# Fitting a nanobody to a pair of helices

Let's begin with an alanine. It sits near the end of a helix in our target, a putative pterin-4-alpha-carbinolamine dehydratase from Pseudomonadota, and its tiny side chain leaves the neighboring backbone within a nanobody's reach. Every structure and effect we discuss is a computed prediction, plausible but untested.

Here is the target: MIHKLTSEERATQIAALHGWQAATGRDAIQRQFKFADFNEAFGFMTRVAIKAQEMDHHPEWFNVYDKVEITLSTHEANGVTERDIRLAAFIDSITA

And here is the starting nanobody: EVQLVESGGGLVQAGGSLRLSCVASGIILAHDTLAWYRQPPGNERDWVATIPAKYIRYADSVKGRFTVSRDNAKNTLYLQMNSLEPEDTATYYCWDINNGIWGQGTLVTVSS

A model of the two together, with the target as the first chain:
């Protein structure tokens, strides 16, 4: 059921996304975000968390004050799947 | 049941214009991240444009010539292609990234 994208499929599909890059040395995609302040960063993370729970697909992420780093990969596939692309697209839709 | 259908492709002379449509059924496109891709004969699919809620982005090769838009009332994504060049010849696909659905494609041929 869960299909791990080939490197070619991953590169092609992340081209449509904003600011996502293949992680070096790992089958994952990453994007860094900077907000005006902590309230904006945390509000963004809250919206992502709600969507992630709805999808039952959760990011690996890190936050310091106005900065957020998100890494997406599908653990059971040991790589990037359509679930990661779909969550990334949602994140793009709520990000400046 | 759920599908995206592209239309509007055809043969056009260089310098001409075409408008492509992508009509969805079984899903609602409003609020989704939507993209156009194209696959030149014998090549891989290349990204053309993405329409998110805030910024529309275009591949450098089409910027200034192509315009993407959506009509949520008609559940339709559009690609207006102007100043067409022979290198724009490809099968054009729409993609609803949020739902993971691709269309079947519409062929655009630009003659010199």
């Amino acid at each position: 059921m869960i299909h791990k994208l080939t490197s070619e499929e991953r590169a092609t599909q992340i081209a449509a996304l904003h600011g996502w890059q293949a992680a070096t040395g790992r089958d994952a995609i990453q994007r860094q975000f900077k907000f005006a302040d902590f309230n904006e960063a945390f509000g963004f993370m809250t919206r992502v968390a709600i969507k992630a729970q709805e999808m039952d697909h959760h990011p690996e992420w890190f936050n310091v004050y106005d900065k957020v780093e998100i890494t997406l990969s599908t653990h059971e596939a040991n790589g990037v799947t359509e679930r990661d692309i779909r969550l990334a697209a949602f994140i793009d839709s709520i990000t400046a | 049941e759920v599908q995206l259908v592209e239309s509007g492709g055809g043969l056009v002379q260089a310098g001409g214009s075409l408008r492509l449509s992508c009509v969805a059924s079984g899903i609602i496109l409003a609020h989704d991240t939507l993209a156009w891709y194209r696959q030149p004969p014998g090549n891989e699919r290349d990204w053309v444009a993405t329409i998110p809620a805030k910024y529309i982005r275009y591949a450098d090769s089409v910027k200034g010539r192509f315009t993407v838009s959506r009509d949520n009332a008609k559940n339709t994504l559009y690609l207006q292609m102007n100043s067409l060049e022979p290198e724009d010849t490809a099968t054009y696909y729409c993609w609803d990234i949020n739902n993971g659905i691709w269309g079947q494609g519409t062929l655009v041929t630009v003659s010199s």

We number both chains sequentially, without an antibody numbering scheme. Our alanine is the target's Ala16, and the site extends across a second helix, around Ala89, to the terminal Ala96.

At the outset, the binder's framework residues Tyr37 and Trp47 lie against Ala16, while Thr50 and Arg57 in CDR2 hydrogen-bond to its backbone. CDR3 reaches the second helix. We compare each mutant with the baseline, the best design so far.

## 1. N99Q

The binder's Asn99, in CDR3, only grazes the target's Arg86. In the presence of N99Q, predicted binding appears unaffected. Glutamine grazes the same arginine, so a longer amide seems to offer nothing new. We keep the baseline.

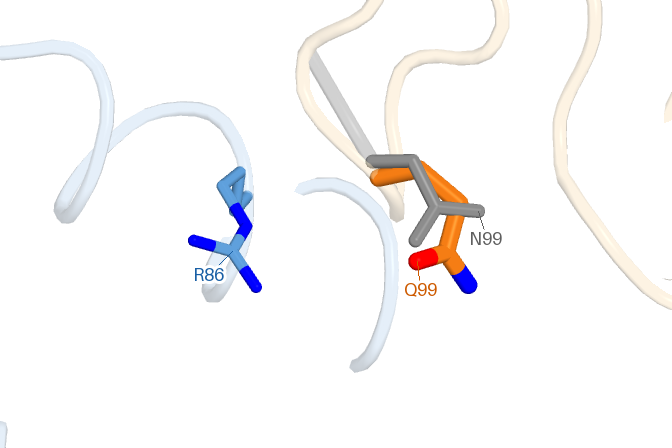
Here is N99Q beside Arg86, with the old side chain gray, the new one orange and target residues blue. Throughout, dashed lines are the polar contacts of just the one model drawn; the text follows the consensus of the predictions, so the two can differ.

## 2. P52V/I97V

The binder's Pro52, in CDR2, has no consistent contact, while Ile97, in CDR3, rests on the target's Ala89. For this binder, P52V/I97V is predicted to help binding greatly, and it becomes our baseline.

Val52 now packs against the target's Asp92, Ser93 and Ala96. Val97 stays on Ala89, joined by the binder's Thr33 and Asn98. Meanwhile the binder's Lys54 leaves Ala96, and Arg57 loses its bond to Ala16. Compact side chains may let the loops settle closer, but we can't divide the credit between the replacements.

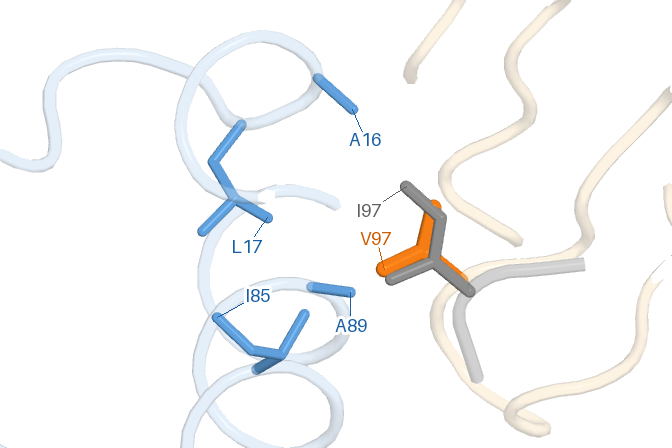
We see I97V among the target's Ala16, Leu17, Ile85 and Ala89.

## 3. T50I

The binder's Thr50 touches the target's Ala16 and hydrogen-bonds to its backbone. For the T50I mutant, we'd expect binding to be far weaker than the baseline's. No reliable pose emerges. Isoleucine is larger and has no hydroxyl, so it probably crowds the spot while leaving a backbone group without its partner. Threonine stays.

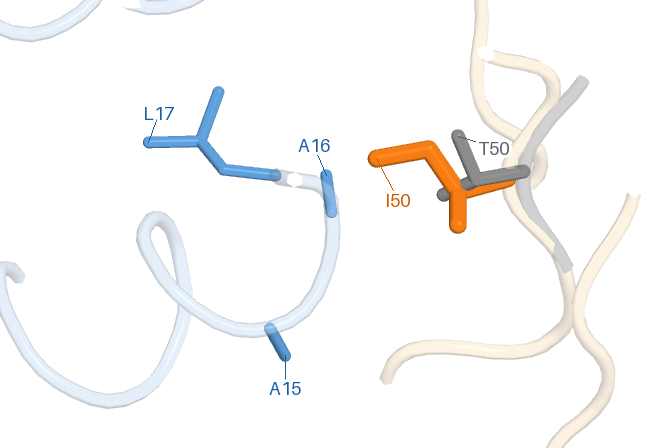
T50I is overlaid on the baseline pose, near the target's Ala15, Ala16 and Leu17.

## 4. T33V/K54T

Thr33, in the binder's CDR1, packs against the target's Ala89 and bonds to its backbone; Lys54 has no lasting contact. With T33V/K54T, predicted binding appears sharply diminished, and we set the pair aside. The binder has no dependable placement, so contacts can't tell us whether either replacement, or their combination, is responsible.

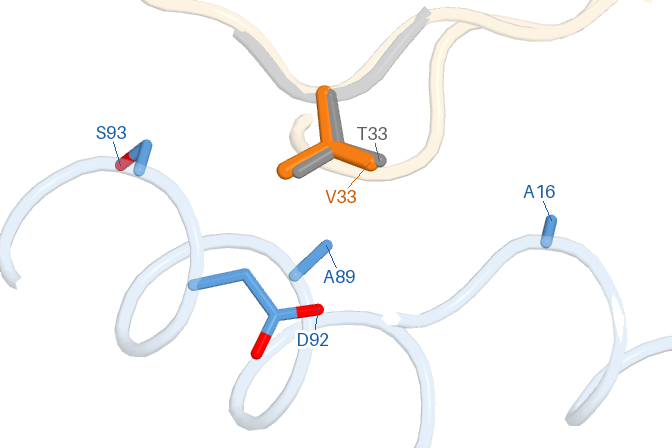
T33V is overlaid on the baseline pose, with the target's Ala16, Ala89, Asp92 and Ser93.

## 5. V52Y

The binder's Val52 nestles against the target's Asp92, Ser93 and Ala96. For this binder, V52Y is predicted to hinder binding severely. The pose becomes uncertain, plausibly because an aromatic ring needs more room than this helix surface allows. We keep valine.

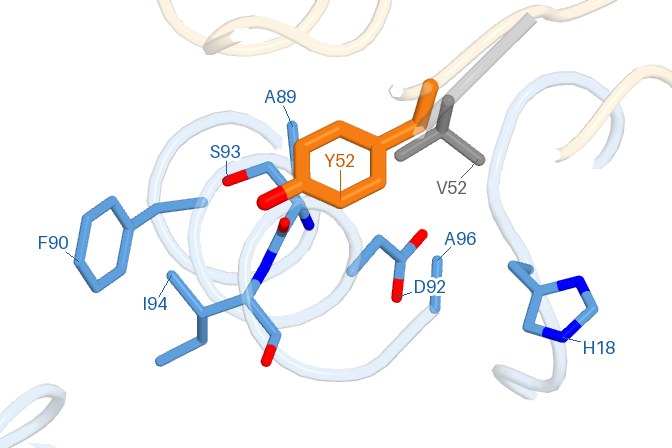
V52Y is overlaid on the baseline pose, near target residues including Asp92, Ser93 and Ala96.

## 6. V52F/N98Y

Now we replace that same valine along with the binder's Asn98, which touches the target's Ala89 and makes a backbone hydrogen bond with Arg86. For V52F/N98Y, we'd expect much weaker binding than the baseline's, so neither is kept. Again there is no convincing pose. A ring at 52 fits our crowding explanation, though Tyr98 could also contribute.

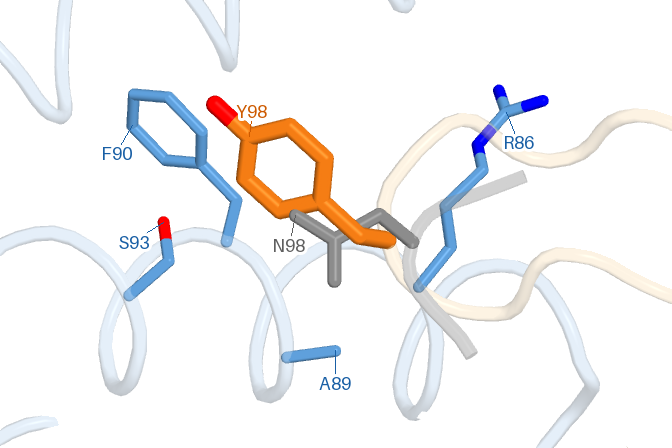
N98Y appears with the target's Arg86, Ala89, Phe90 and Ser93.

## 7. Y55R

The binder's Tyr55, in CDR2, lies against the target's His18 and Ala96. In the presence of Y55R, modelled binding appears essentially unchanged. Arginine keeps both contacts and adds a hydrogen bond to His18. At this edge of the site, such a bond may merely replace one with water. The baseline stands.

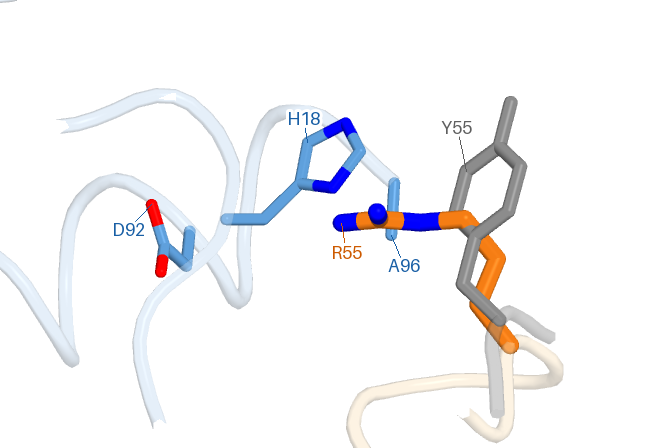
Y55R is shown beside the target's His18, Asp92 and Ala96.

## 8. V97E/N99R

In the binder's CDR3, Val97 covers the target's Ala89 and Asn99 brushes Arg86. V97E/N99R is predicted to hinder binding badly, and we discard it. Without a trustworthy pose, we can only suggest causes: glutamate brings charge to a nonpolar contact, and the new arginine may repel Arg86.

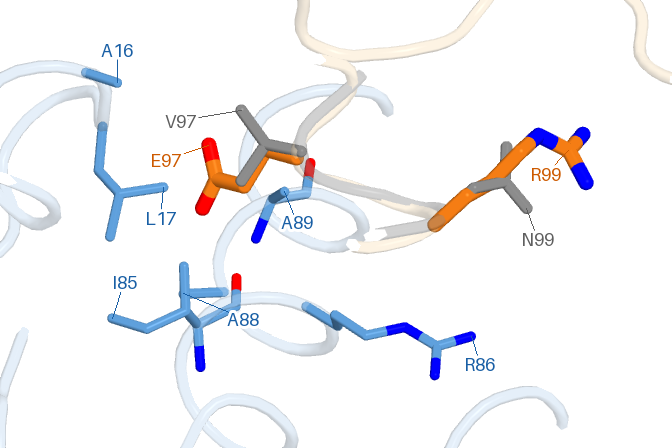
V97E/N99R is overlaid on the baseline pose, near target residues including Ile85, Arg86 and Ala89.

## 9. A53R/I56T

Back in CDR2, the binder's Ala53 touches the target's Ala96, while Ile56 makes no steady contact. For A53R/I56T, we'd expect binding to be stronger than the baseline's, and we carry both forward.

Arg53 packs against Ser93 and Ala96 and hydrogen-bonds to the backbone of Ser93. Arginine suits a helix end, where carbonyl oxygens are often free. Thr56 stays off the target, but an indirect contribution remains possible.

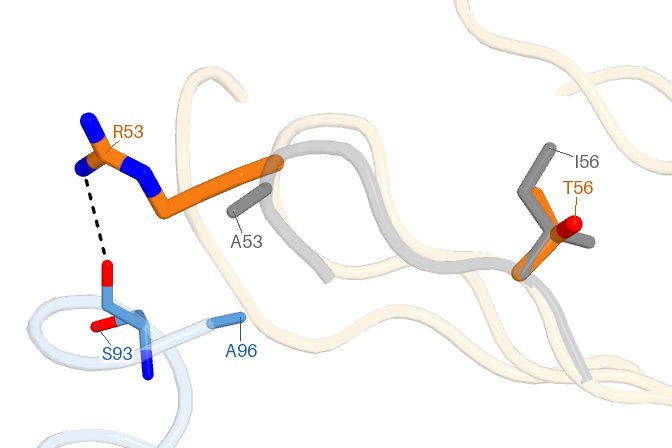
A53R/I56T is shown with the target's Ser93 and Ala96.

## 10. N98T/G100N

The binder's Asn98 contacts the target's Arg86 and Ala89, and Gly100 just skims Arg86. With N98T/G100N, predicted binding appears about the same, so the baseline holds.

Thr98 keeps the backbone bond with Arg86 and shifts its packing to the target's Phe90. Asn100 leans on Arg86 and bonds to Glu82. However, the binder's Arg53 loses its bond to Ser93, and its Trp95 loses touch with Ala16. Gains and losses may cancel.

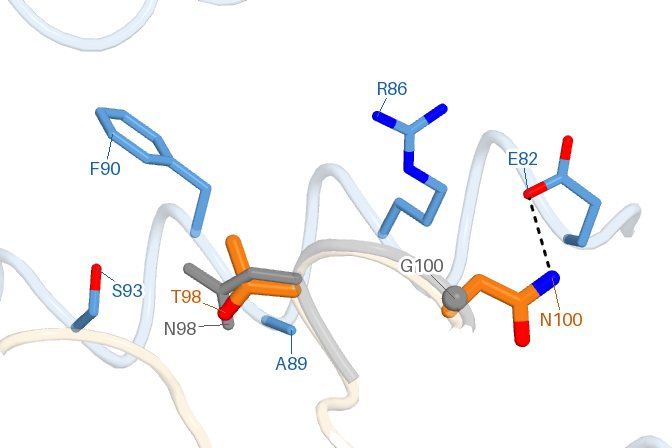
N98T/G100N appears with the target's Glu82, Arg86, Ala89, Phe90 and Ser93.

## 11. T33E/G100P

The binder's Thr33 bonds to and packs against the target's Ala89, while Gly100 sits at the fringe by Arg86. For this binder, T33E/G100P is predicted to hinder binding drastically, and no credible pose remains. Glutamate may be too long and charged for that spot, or proline may distort CDR3. We keep neither.

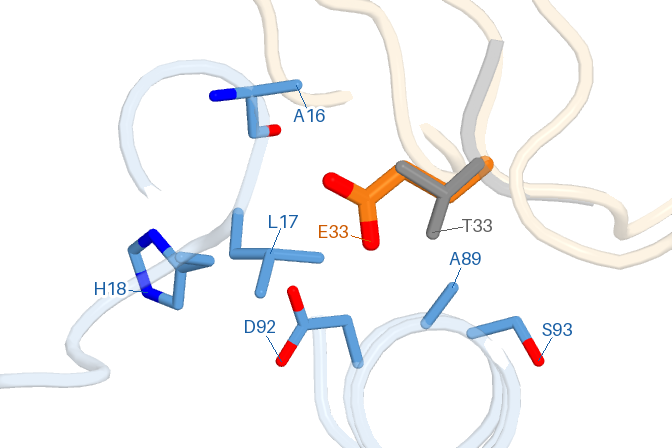
T33E is overlaid on the baseline pose, near target residues including Ala16, Ala89 and Asp92.

## 12. T33V

Here T33V comes alone, removing the binder hydroxyl beside the target's Ala89. We'd expect this mutant to bind more strongly than the baseline, and we adopt it.

Valine keeps the packing without the hydrogen bond, and the binder's Trp95 slips off Ala16. A nonpolar side chain of threonine's shape apparently suits Ala89 better. That casts suspicion on K54T in mutant 4, although the baseline has since changed.

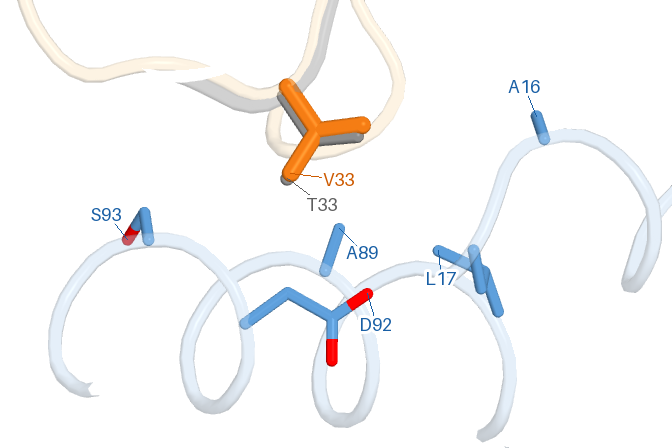
T33V is shown among the target's Ala16, Leu17, Ala89, Asp92 and Ser93.

## 13. T50I/G100S

The binder's Thr50 still bonds to the target's Ala16 backbone, and Gly100 hardly meets Arg86. In the presence of T50I/G100S, predicted binding appears greatly diminished, so the baseline stays.

Ile50 packs against Ala16 without the bond. Ser100 reaches the target's Glu82 and Arg86, while the binder's Tyr55 and Trp95 regain His18 and Ala16, respectively. Given mutant 3, the likeliest explanation is that these additions can't make up for losing threonine.

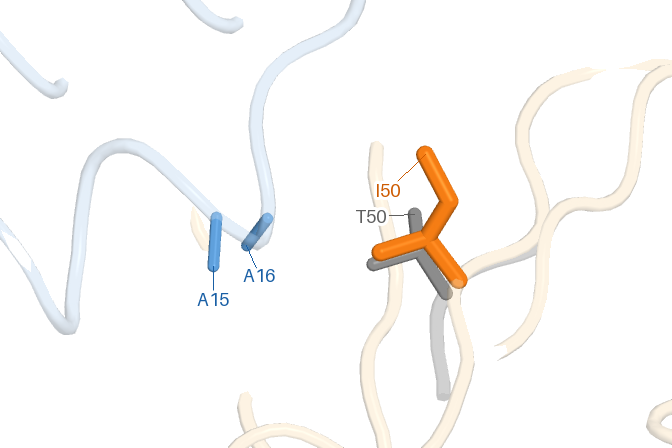
T50I is shown beside the target's Ala15 and Ala16.

## 14. W95N

The binder's Trp95, in CDR3, spans both helices, touching the target's Gln13 and Ile85. For this binder, W95N is predicted to hinder binding. Asparagine makes no stable contact, presumably because it is too short and polar to replace the broad ring. Tryptophan stays.

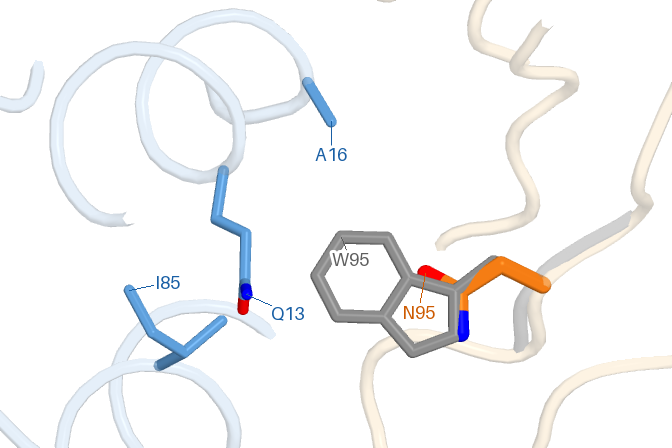
W95N appears with the target's Gln13, Ala16 and Ile85.

## 15. R57Y/V97G

The binder's Arg57 hydrogen-bonds to the backbone of the target's Ala15 and Leu17, and Val97 covers Ala89. For R57Y/V97G, we'd expect far weaker binding than the baseline's, and we drop the pair. The pose is unresolved. Tyrosine can't reproduce arginine's fan of donors, and glycine has no side chain to pack, so either could be responsible.

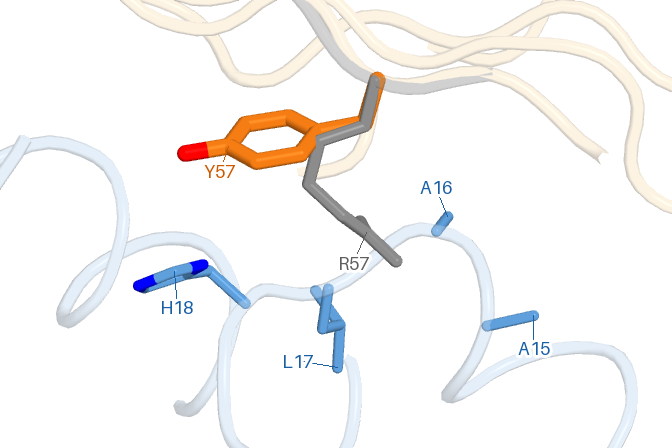
R57Y is overlaid on the baseline pose, beside the target's Ala15, Ala16, Leu17 and His18.

## 16. N99P

We return to the binder's Asn99, in glancing contact with the target's Arg86. With N99P, predicted binding appears much diminished, and we keep asparagine.

Proline's own contact is just as slight, but next door, Asn98 leaves Ala89 and trades its backbone bond with Arg86 for packing and a different hydrogen bond there. The binder's His31 also meets Ser93. Since glutamine is tolerated at 99, proline probably acts by reshaping the loop.

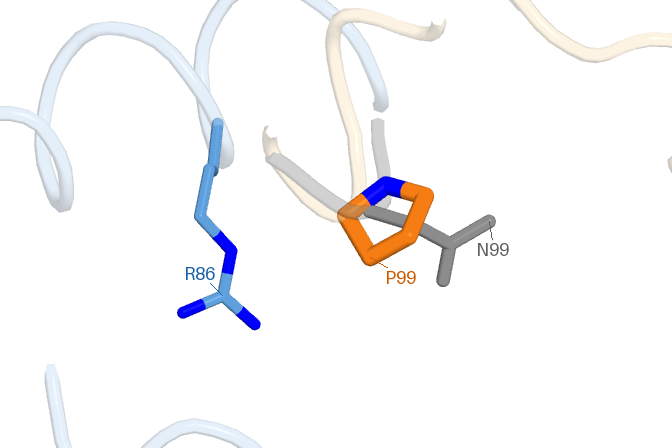
N99P is shown next to the target's Arg86.

## What this target asks for

Our best design is mutant 12, carrying T33V/P52V/A53R/I56T/I97V. It has a confidently modelled interface and is predicted to bind far better than the starting nanobody.

Here is its sequence: EVQLVESGGGLVQAGGSLRLSCVASGIILAHDVLAWYRQPPGNERDWVATIVRKYTRYADSVKGRFTVSRDNAKNTLYLQMNSLEPEDTATYYCWDVNNGIWGQGTLVTVSS

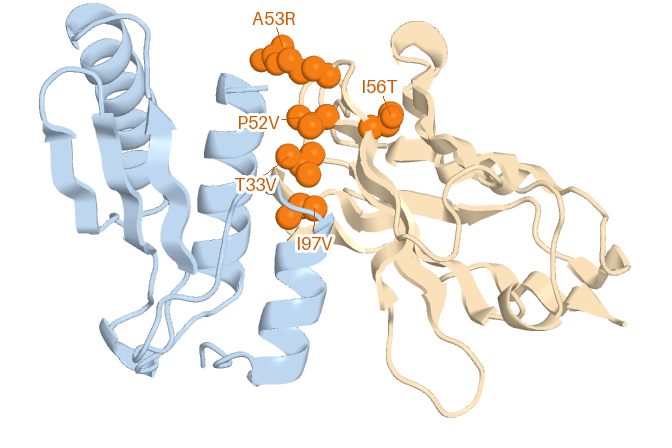
The final complex shows the target in pale blue, the binder in pale orange and the replaced side chains as orange spheres.

The predictions favor compact, nonpolar side chains against the target's second helix: the binder's Val33 and Val97 on Ala89, and Val52 by Ser93 and Ala96. They also favor hydrogen bonds to backbone, with Thr50 reaching Ala16, Arg57 reaching Ala15 and Leu17, and Arg53 reaching Ser93. Asn98 holds Arg86 through a backbone bond. Broad aromatics complete the interface, with Trp95 bridging Gln13 and Ile85, and Tyr37 and Trp47, never varied here, covering the first helix.

The same predictions argue against isoleucine at binder position 50, rings at 52, a small polar residue at 95 and proline at 99. Glutamate at 33 or 97 is also suspect, though we see it only in pairs. Extra hydrogen bonds at the rim, from 55 or 100, come with no predicted gain, so a close fit at the center seems to matter more.